Editing a nanobody against a transglycosylase SLT domain protein

The target is a transglycosylase SLT domain-containing protein from the Terrabacteria group.

Target sequence: MQDLIRGAFQPLGDGAVNWAEKIAWCESRYDPNAVNSESDAAGLFQFLPSTWAGTPFASASPFDPSANAHAAAWLLQTYGPNQWECNGVVSG

Starting nanobody, numbered sequentially along its chain: QVQLVESGGGLVQPRGSLRLSCAASGFTVGRYFTSWYRQAPGKEREMVSTIVPNGDYTNYSDSVKGRFTISRDNAKNTVYLHMNSLKPEDTAVYYCNANLKRGNPWGQGTQVTVSS

The two are predicted to dock like this:
């Protein structure tokens, strides 16, 4: 799972790669099938259904770890790291 | 100045093929996610295909999977959409867009019309 995350974030630089590894562990513990039963947040980077629908990867499953990781890289590059609750934990 | 210019649209018969081009200037297209969107009259703009910065992953809407292929030529700073097996439902204005920061500009688009 870490190699997949590294590949998806590599174009954004080593800082983004290191950040993403920490975020994915905090959000899902690298489980591509993770679901938060209260929010329905899904997959490796714990996308809310509404957030997922707004990405250019909406036609893919959020449980596809390649799609999820690339969507997360897209979201980070577009809107920054504050889209993830765990950002406050891993950045602090 | 950042600019994306779409071209290559036209009138085509069903089952025909077309290649759209998205020429970027003012930024390196390979450092961003580039997407093709389309908007038919009376409909909302919808994502068609996306290519990631290093080009090793592509995504397609269900309606175009197996028929359309996105590609990028970094030397020409240009992204392409190869459209095959075209259907009347593919009739729309096609736009390309990069995930630059907030306020990403949309181009004028290129009209694709598939006759029935």
């Amino acid at each position: 799972m870490q190699d997949l995350i590294r590949g998806a974030f590599q174009p954004l630089g080593d800082g983004a790669v290191n950040w993403a590894e920490k975020i994915a562990w905090c959000e899902s513990r690298y489980d591509p099938n993770a679901v938060n039963s209260e929010s329905d947040a899904a997959g490796l980077f714990q996308f809310l259904p509404s957030t997922w629908a707004g990405t250019p990867f909406a036609s893919a499953s959020p449980f596809d770890p390649s799609a999820n990781a690339h969507a997360a890289a897209w979201l980070l590059q577009t809107y920054g790291p504050n889209q993830w609750e765990c950002n406050g934990v891993v950045s602090g | 100045q950042v600019q994306l210019v779409e071209s290559g649209g036209g009138l085509v018969q069903p089952r025909g093929s077309l290649r759209l081009s998205c020429a970027a200037s003012g930024f390196t297209v390979g450092r961003y996610f580039t997407s093709w969107y389309r908007q038919a009259p009376g409909k909302e703009r919808e994502m068609v295909s996306t290519i990631v910065p290093n080009g090793d992953y592509t995504n397609y809407s269900d309606s175009v999977k197996g028929r359309f292929t996105i590609s990028r030529d970094n030397a020409k700073n240009t992204v392409y959409l190869h459209m095959n097996s075209l259907k009347p439902e593919d009739t729309a204005v096609y736009y390309c867009n990069a995930n630059l920061k907030r306020g990403n500009p949309w181009g004028q688009g290129t009209q694709v019309t598939v006759s029935s």

All structures and binding changes here are computed predictions, unconfirmed by measurement.

Q: The first trial changes nanobody Thr50 to Met and Asp56 to Asn, both in CDR2. Thr50 rests against target Pro56, while Asp56 grazes target His70. What happens?

A: Predicted affinity falls, and the model cannot place the variant reliably. The longer methionine may fit poorly, but either edit could be responsible. The starting sequence remains the working design.

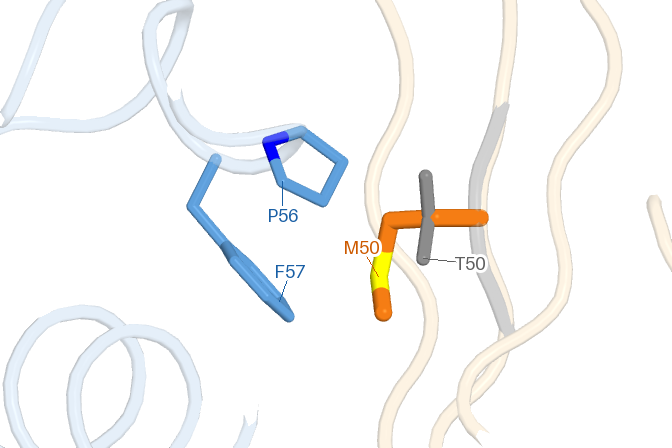
Thr50 to Met, overlaid on the earlier pose near target Pro56 and Phe57, with the old side chain gray, the new one orange and target residues blue. Throughout, dashed lines are the polar contacts of just the one model drawn; only those that persist from model to model count as bonds in the text.

Q: Nanobody Phe33, in CDR1, lies against target Phe57, Ala73 and Trp74. What comes of Phe33 to Tyr together with Thr50 to Trp, beside target Pro56?

A: The pair lowers predicted affinity and is dropped. No dependable pose emerges. Tryptophan's bulk could crowd the interface, though its effect is not isolated.

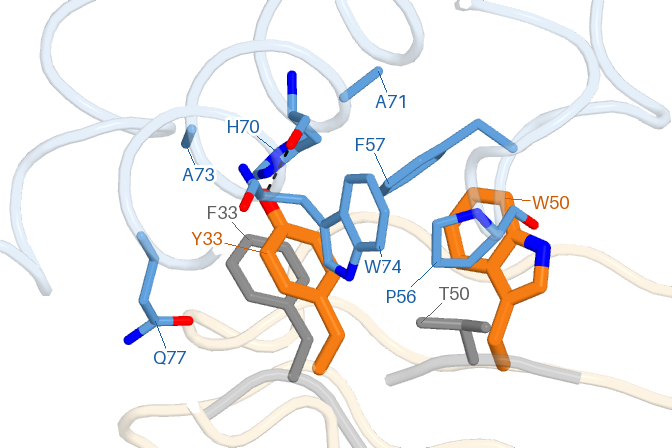
Phe33 to Tyr and Thr50 to Trp, with target Pro56, Phe57, Ala73 and Trp74.

Q: In CDR2, Val52 contacts target Phe57 and His70, and Asn54 contacts target Pro11. How do Val52 to Ile and Asn54 to Lys fare?

A: Predicted affinity falls, so neither is kept. The binding geometry is uncertain. Isoleucine's extra carbon might be unwelcome, but the edits cannot be separated here.

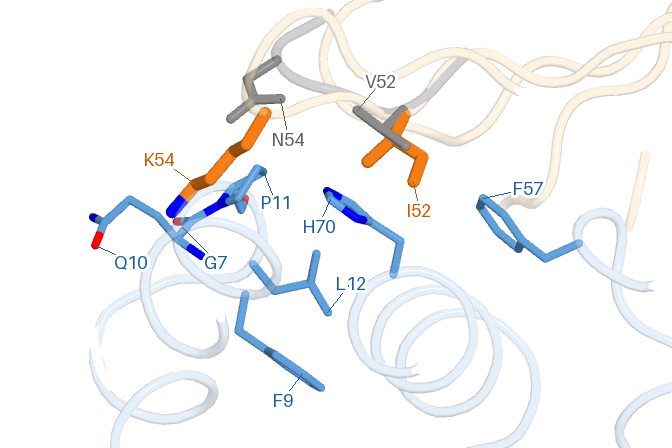
Val52 to Ile and Asn54 to Lys, overlaid on the earlier pose near target Pro11, Phe57 and His70.

Q: Leu100, in CDR3, has no lasting contact with the target. Does Leu100 to Gly matter?

A: It does: predicted affinity drops, the pose is unresolved, and leucine stays. Glycine loosens a backbone, so leucine may help hold the loop in shape.

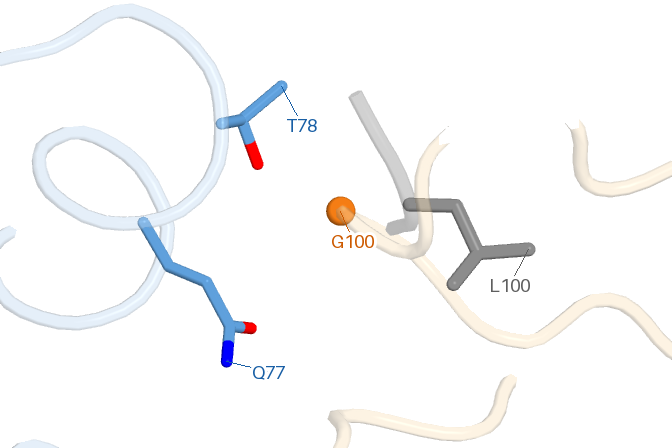
Leu100 to Gly, near target Gln77 and Thr78.

Q: Nanobody Tyr57, in CDR2, spreads across target Phe57, Ser66, Ala67 and His70. What about Tyr57 to His, with Asp56 to Asn at the edge of target His70?

A: Predicted affinity falls, with no trustworthy pose, and both edits are discarded. Histidine's smaller ring may cover this patch less well, although Asn56 could also contribute.

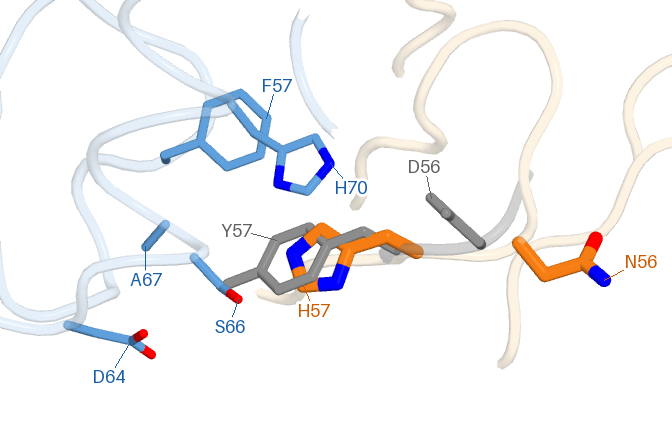
Tyr57 to His and Asp56 to Asn, overlaid on the earlier pose near target Phe57, Ser66, Ala67 and His70.

Q: What does Phe33 to Leu do alone, where the nanobody's ring meets target Phe57, Ala73 and Trp74?

A: It lowers predicted affinity and is set aside. The model finds no convincing arrangement. Since leucine is also hydrophobic, a flat aromatic ring seems to be what suits these neighbours.

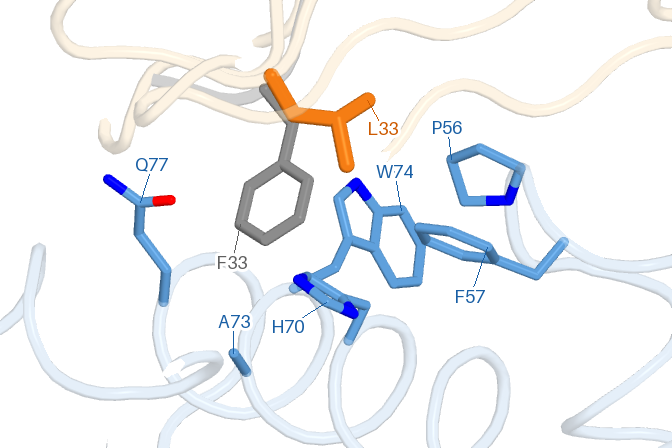
Phe33 to Leu, with target Phe57, Ala73 and Trp74.

Q: Phe33 to Ile now comes with Tyr57 to Leu. The first nanobody ring touches target Phe57, Ala73 and Trp74, the second target Phe57, Ser66, Ala67 and His70. What is the result?

A: Predicted affinity falls, and the working design is unchanged. The variant cannot be positioned with confidence. Branched side chains probably replace the broad rings poorly, though each edit's share is unknown.

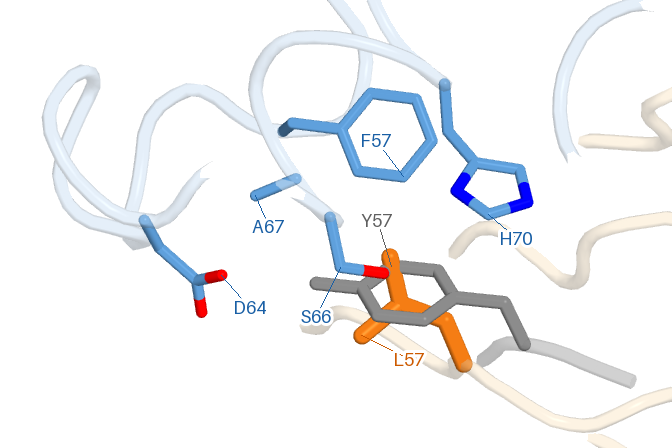
Tyr57 to Leu, with target Phe57, Ser66, Ala67 and His70.

Q: What if Phe33 to Tyr, against target Phe57, Ala73 and Trp74, is paired with Ser35 to Thr, a CDR1 position that brushes target Pro56?

A: Predicted affinity rises, and this becomes the working design. Tyr33 keeps the ring's packing and adds a hydrogen bond to the backbone of target Trp74. Thr35 still only brushes the proline, while nanobody Thr50 gains a hydrogen bond to that proline's backbone. The new bonds plausibly help, though neither edit can claim the gain alone. Tryptophan now looks the likelier problem in the second trial.

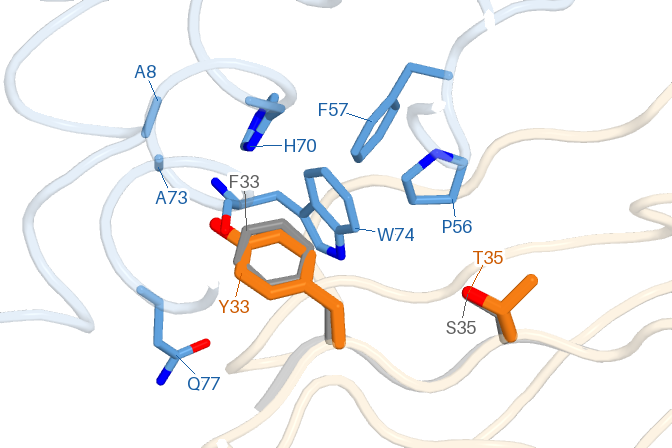
Phe33 to Tyr and Ser35 to Thr, with target Pro56, Phe57, Ala73 and Trp74.

Q: Lys101, in CDR3, makes no steady target contact. What follows from Lys101 to Leu?

A: Predicted affinity holds about level, and the edit is not adopted. Leucine only skims target Gln77 and Thr78, apparently too lightly to matter.

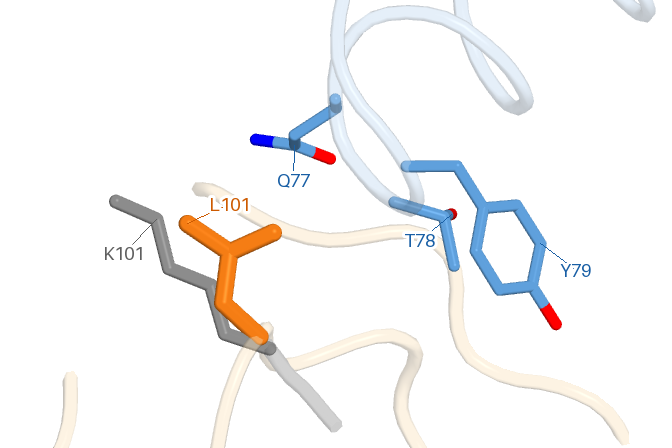
Lys101 to Leu, near target Gln77, Thr78 and Tyr79.

Q: Nanobody Asn54 touches target Pro11. Asn99, in CDR3, packs against target Trp74 and Thr78 and hydrogen-bonds to target Gln77 and Thr78. How do Asn54 to Tyr and Asn99 to Ser perform?

A: Together they raise predicted affinity and are carried forward. Tyr54 lies on target Pro11, and Ser99 retains only the bond to target Gln77. Nanobody Tyr33 gives up its bond to target Trp74, now packing against target His70 and hydrogen-bonding to its side chain and backbone. Nanobody Thr50 loses its backbone bond to target Pro56, and Val52 leaves target Phe57. Better seating of Tyr33 may outweigh these losses.

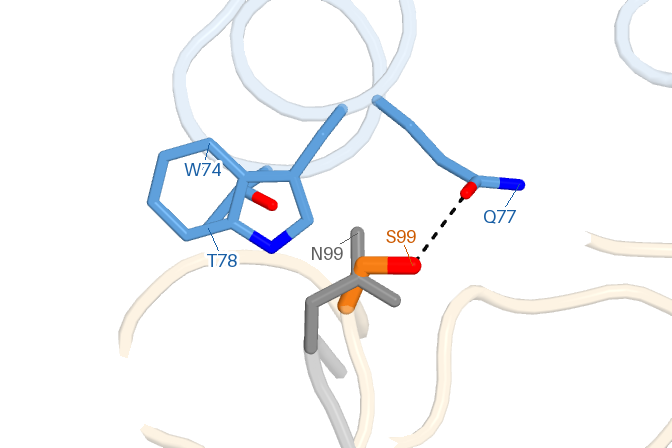
Asn99 to Ser, with target Trp74, Gln77 and Thr78.

Q: Nanobody Tyr54 sits on target Pro11, and Lys101 now grazes target Gln77 and Thr78. What do Tyr54 to Lys and Lys101 to Leu bring?

A: Predicted affinity rises, and both join the working design. Lys54 keeps the proline contact and reaches the backbone of target Gly7 with a hydrogen bond. Leu101 packs against target Tyr79, and its backbone bonds to that of target Gln77. Nanobody Val52 and Ser99 regain target Phe57 and Trp74 respectively, while nanobody Tyr57 loses a bond to target Ala67's backbone. Leu101 alone made little difference earlier, so the gain may depend on Lys54 or on the changed surroundings.

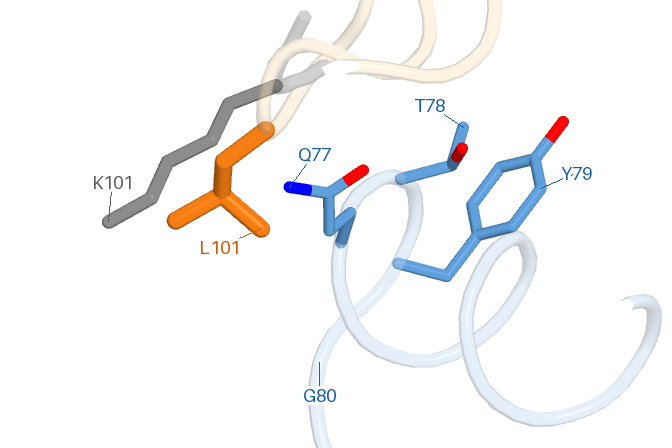
Lys101 to Leu, with target Gln77, Thr78 and Tyr79.

Q: Nanobody Val52 presses against target Phe57 and His70. What is the effect of Val52 to Ser?

A: Predicted affinity goes up, and serine is kept. It barely reaches target His70, so added contact cannot explain the gain. A smaller side chain may let its neighbours settle more comfortably, which would also fit the earlier result with isoleucine.

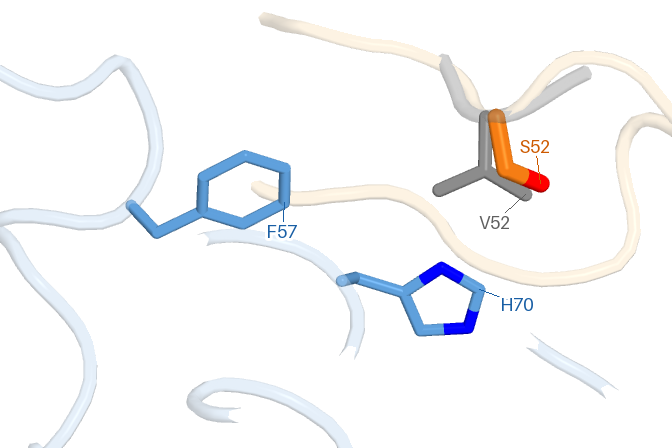
Val52 to Ser, with target Phe57 and His70.

Q: How does Tyr57 to Arg fare, where the nanobody covers target Phe57, Ser66, Ala67 and His70?

A: Predicted affinity falls sharply, and tyrosine stays. No reliable pose is found. A flexible, charged side chain probably cannot match tyrosine's fit on this largely uncharged patch.

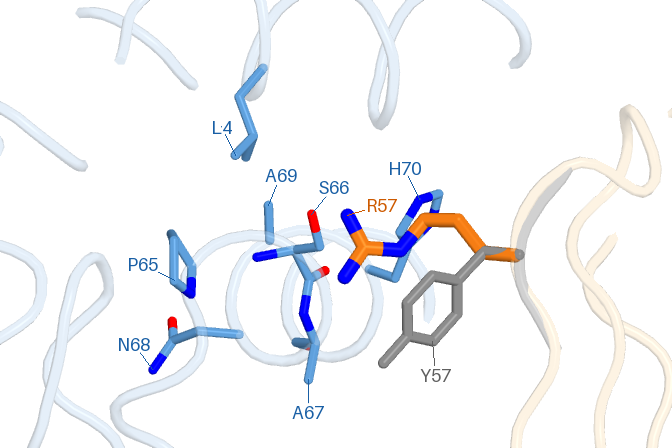
Tyr57 to Arg, overlaid on the earlier pose near target Ser66, Ala67 and His70.

Q: Nanobody Ser99 touches target Trp74 and bonds to target Gln77, while Leu101 meets target Tyr79 and the backbone of target Gln77. What about Ser99 to Asn with Leu101 to Pro?

A: The pair is rejected as predicted affinity falls. Asn99 hydrogen-bonds to target Gln77, Thr78 and the backbone of Trp74, but Pro101 only skims target Gln77 and Thr78. Proline has no backbone NH to donate and restricts the loop, so the lost backbone bond and Tyr79 packing may cost more than asparagine adds.

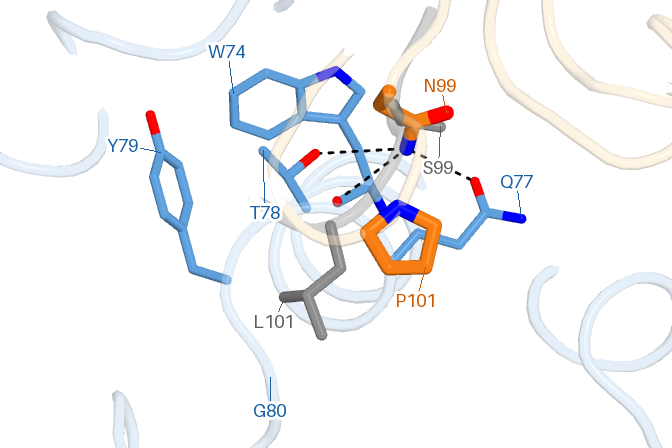
Ser99 to Asn and Leu101 to Pro, with target Trp74, Gln77, Thr78 and Tyr79.

Q: Nanobody Ser52 lightly touches target His70. What does Ser52 to Glu do?

A: Predicted affinity drops steeply, so serine remains. Glu52 packs against the histidine, and nanobody Tyr57 trades packing on target Ala67 for a bond to its backbone. A larger, charged group is probably costly in this confined spot despite the extra contact.

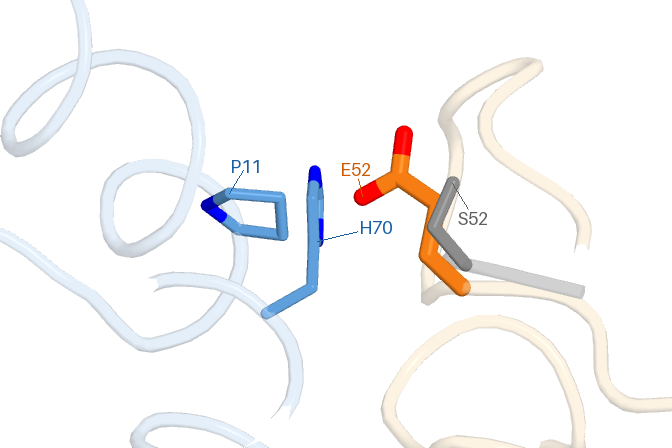
Ser52 to Glu, with target Pro11 and His70.

Q: Nanobody Thr50 now lies against target Pro56 and Phe57. How does Thr50 to Ile compare?

A: Predicted affinity is essentially unchanged, and threonine is retained. Ile50 also reaches target Trp74, but nanobody Asn59 loses its packing on target Phe57. These changes may cancel.

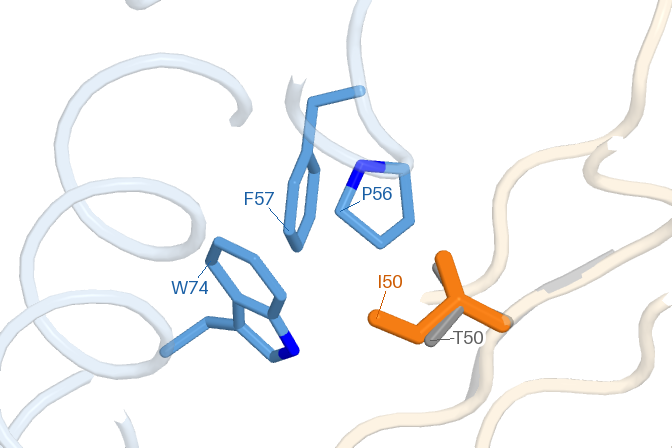
Thr50 to Ile, with target Pro56, Phe57 and Trp74.

Q: Asn104, in CDR3, has no persistent target contact. What happens with Asn104 to Ser?

A: Predicted affinity rises, and the edit is kept. Serine makes no steady contact either, so the interface contacts do not explain the gain.

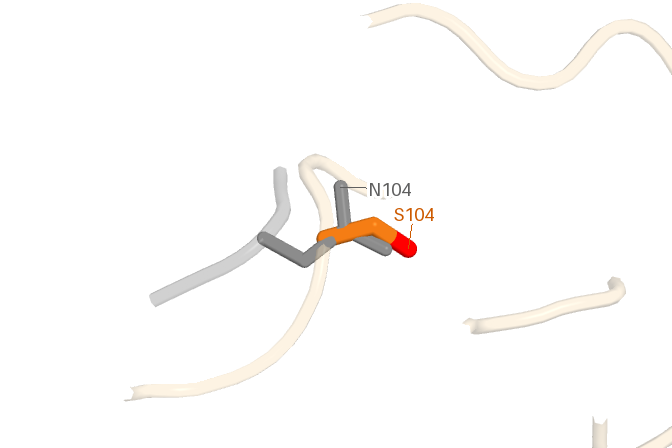
Asn104 to Ser, with no target residue close enough to be drawn.

Q: Which design is best overall?

A: The last working design, with a confidently modelled interface and predicted affinity far above the start. Its net edits are Phe33 to Tyr, Ser35 to Thr, Val52 to Ser, Asn54 to Lys, Asn99 to Ser, Lys101 to Leu and Asn104 to Ser.

Final sequence: QVQLVESGGGLVQPRGSLRLSCAASGFTVGRYYTTWYRQAPGKEREMVSTISPKGDYTNYSDSVKGRFTISRDNAKNTVYLHMNSLKPEDTAVYYCNASLLRGSPWGQGTQVTVSS

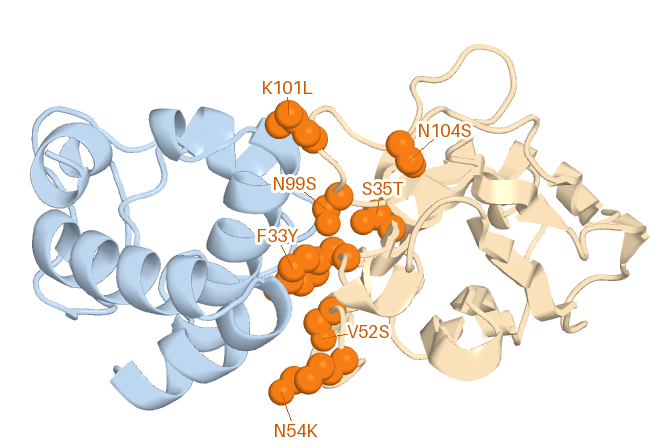
The final complex, with the target pale blue, the nanobody pale orange and side chains that differ from the start as orange spheres.

Q: What does this target want from a binder?

A: The predictions favor aromatic rings at nanobody positions 33 and 57. Tyr33 lies among target Phe57, His70, Ala73 and Trp74 and hydrogen-bonds to the histidine, while Tyr57 covers the adjoining patch at target Ser66 and Ala67. They also favor a small residue at nanobody position 52 and a compact, branched one at 50, beside target Pro56. Nanobody Lys54 rests on target Pro11, and nanobody Asn59 and Tyr60 bond to target Ser59.

Target Gln77 collects hydrogen bonds from nanobody Ser99 and the backbones of Arg31 and Leu101. That leucine also packs against target Tyr79, and nanobody Arg102 pairs its backbone with that of target Thr78. Away from direct contact, the predictions prefer nanobody Leu100 and Ser104.

In the nanobody, they argue against leucine at 33, arginine at 57, glutamate at 52 and glycine at 100. Methionine or tryptophan at 50 and proline at 101 also look unfavorable, though these were tried only alongside other edits.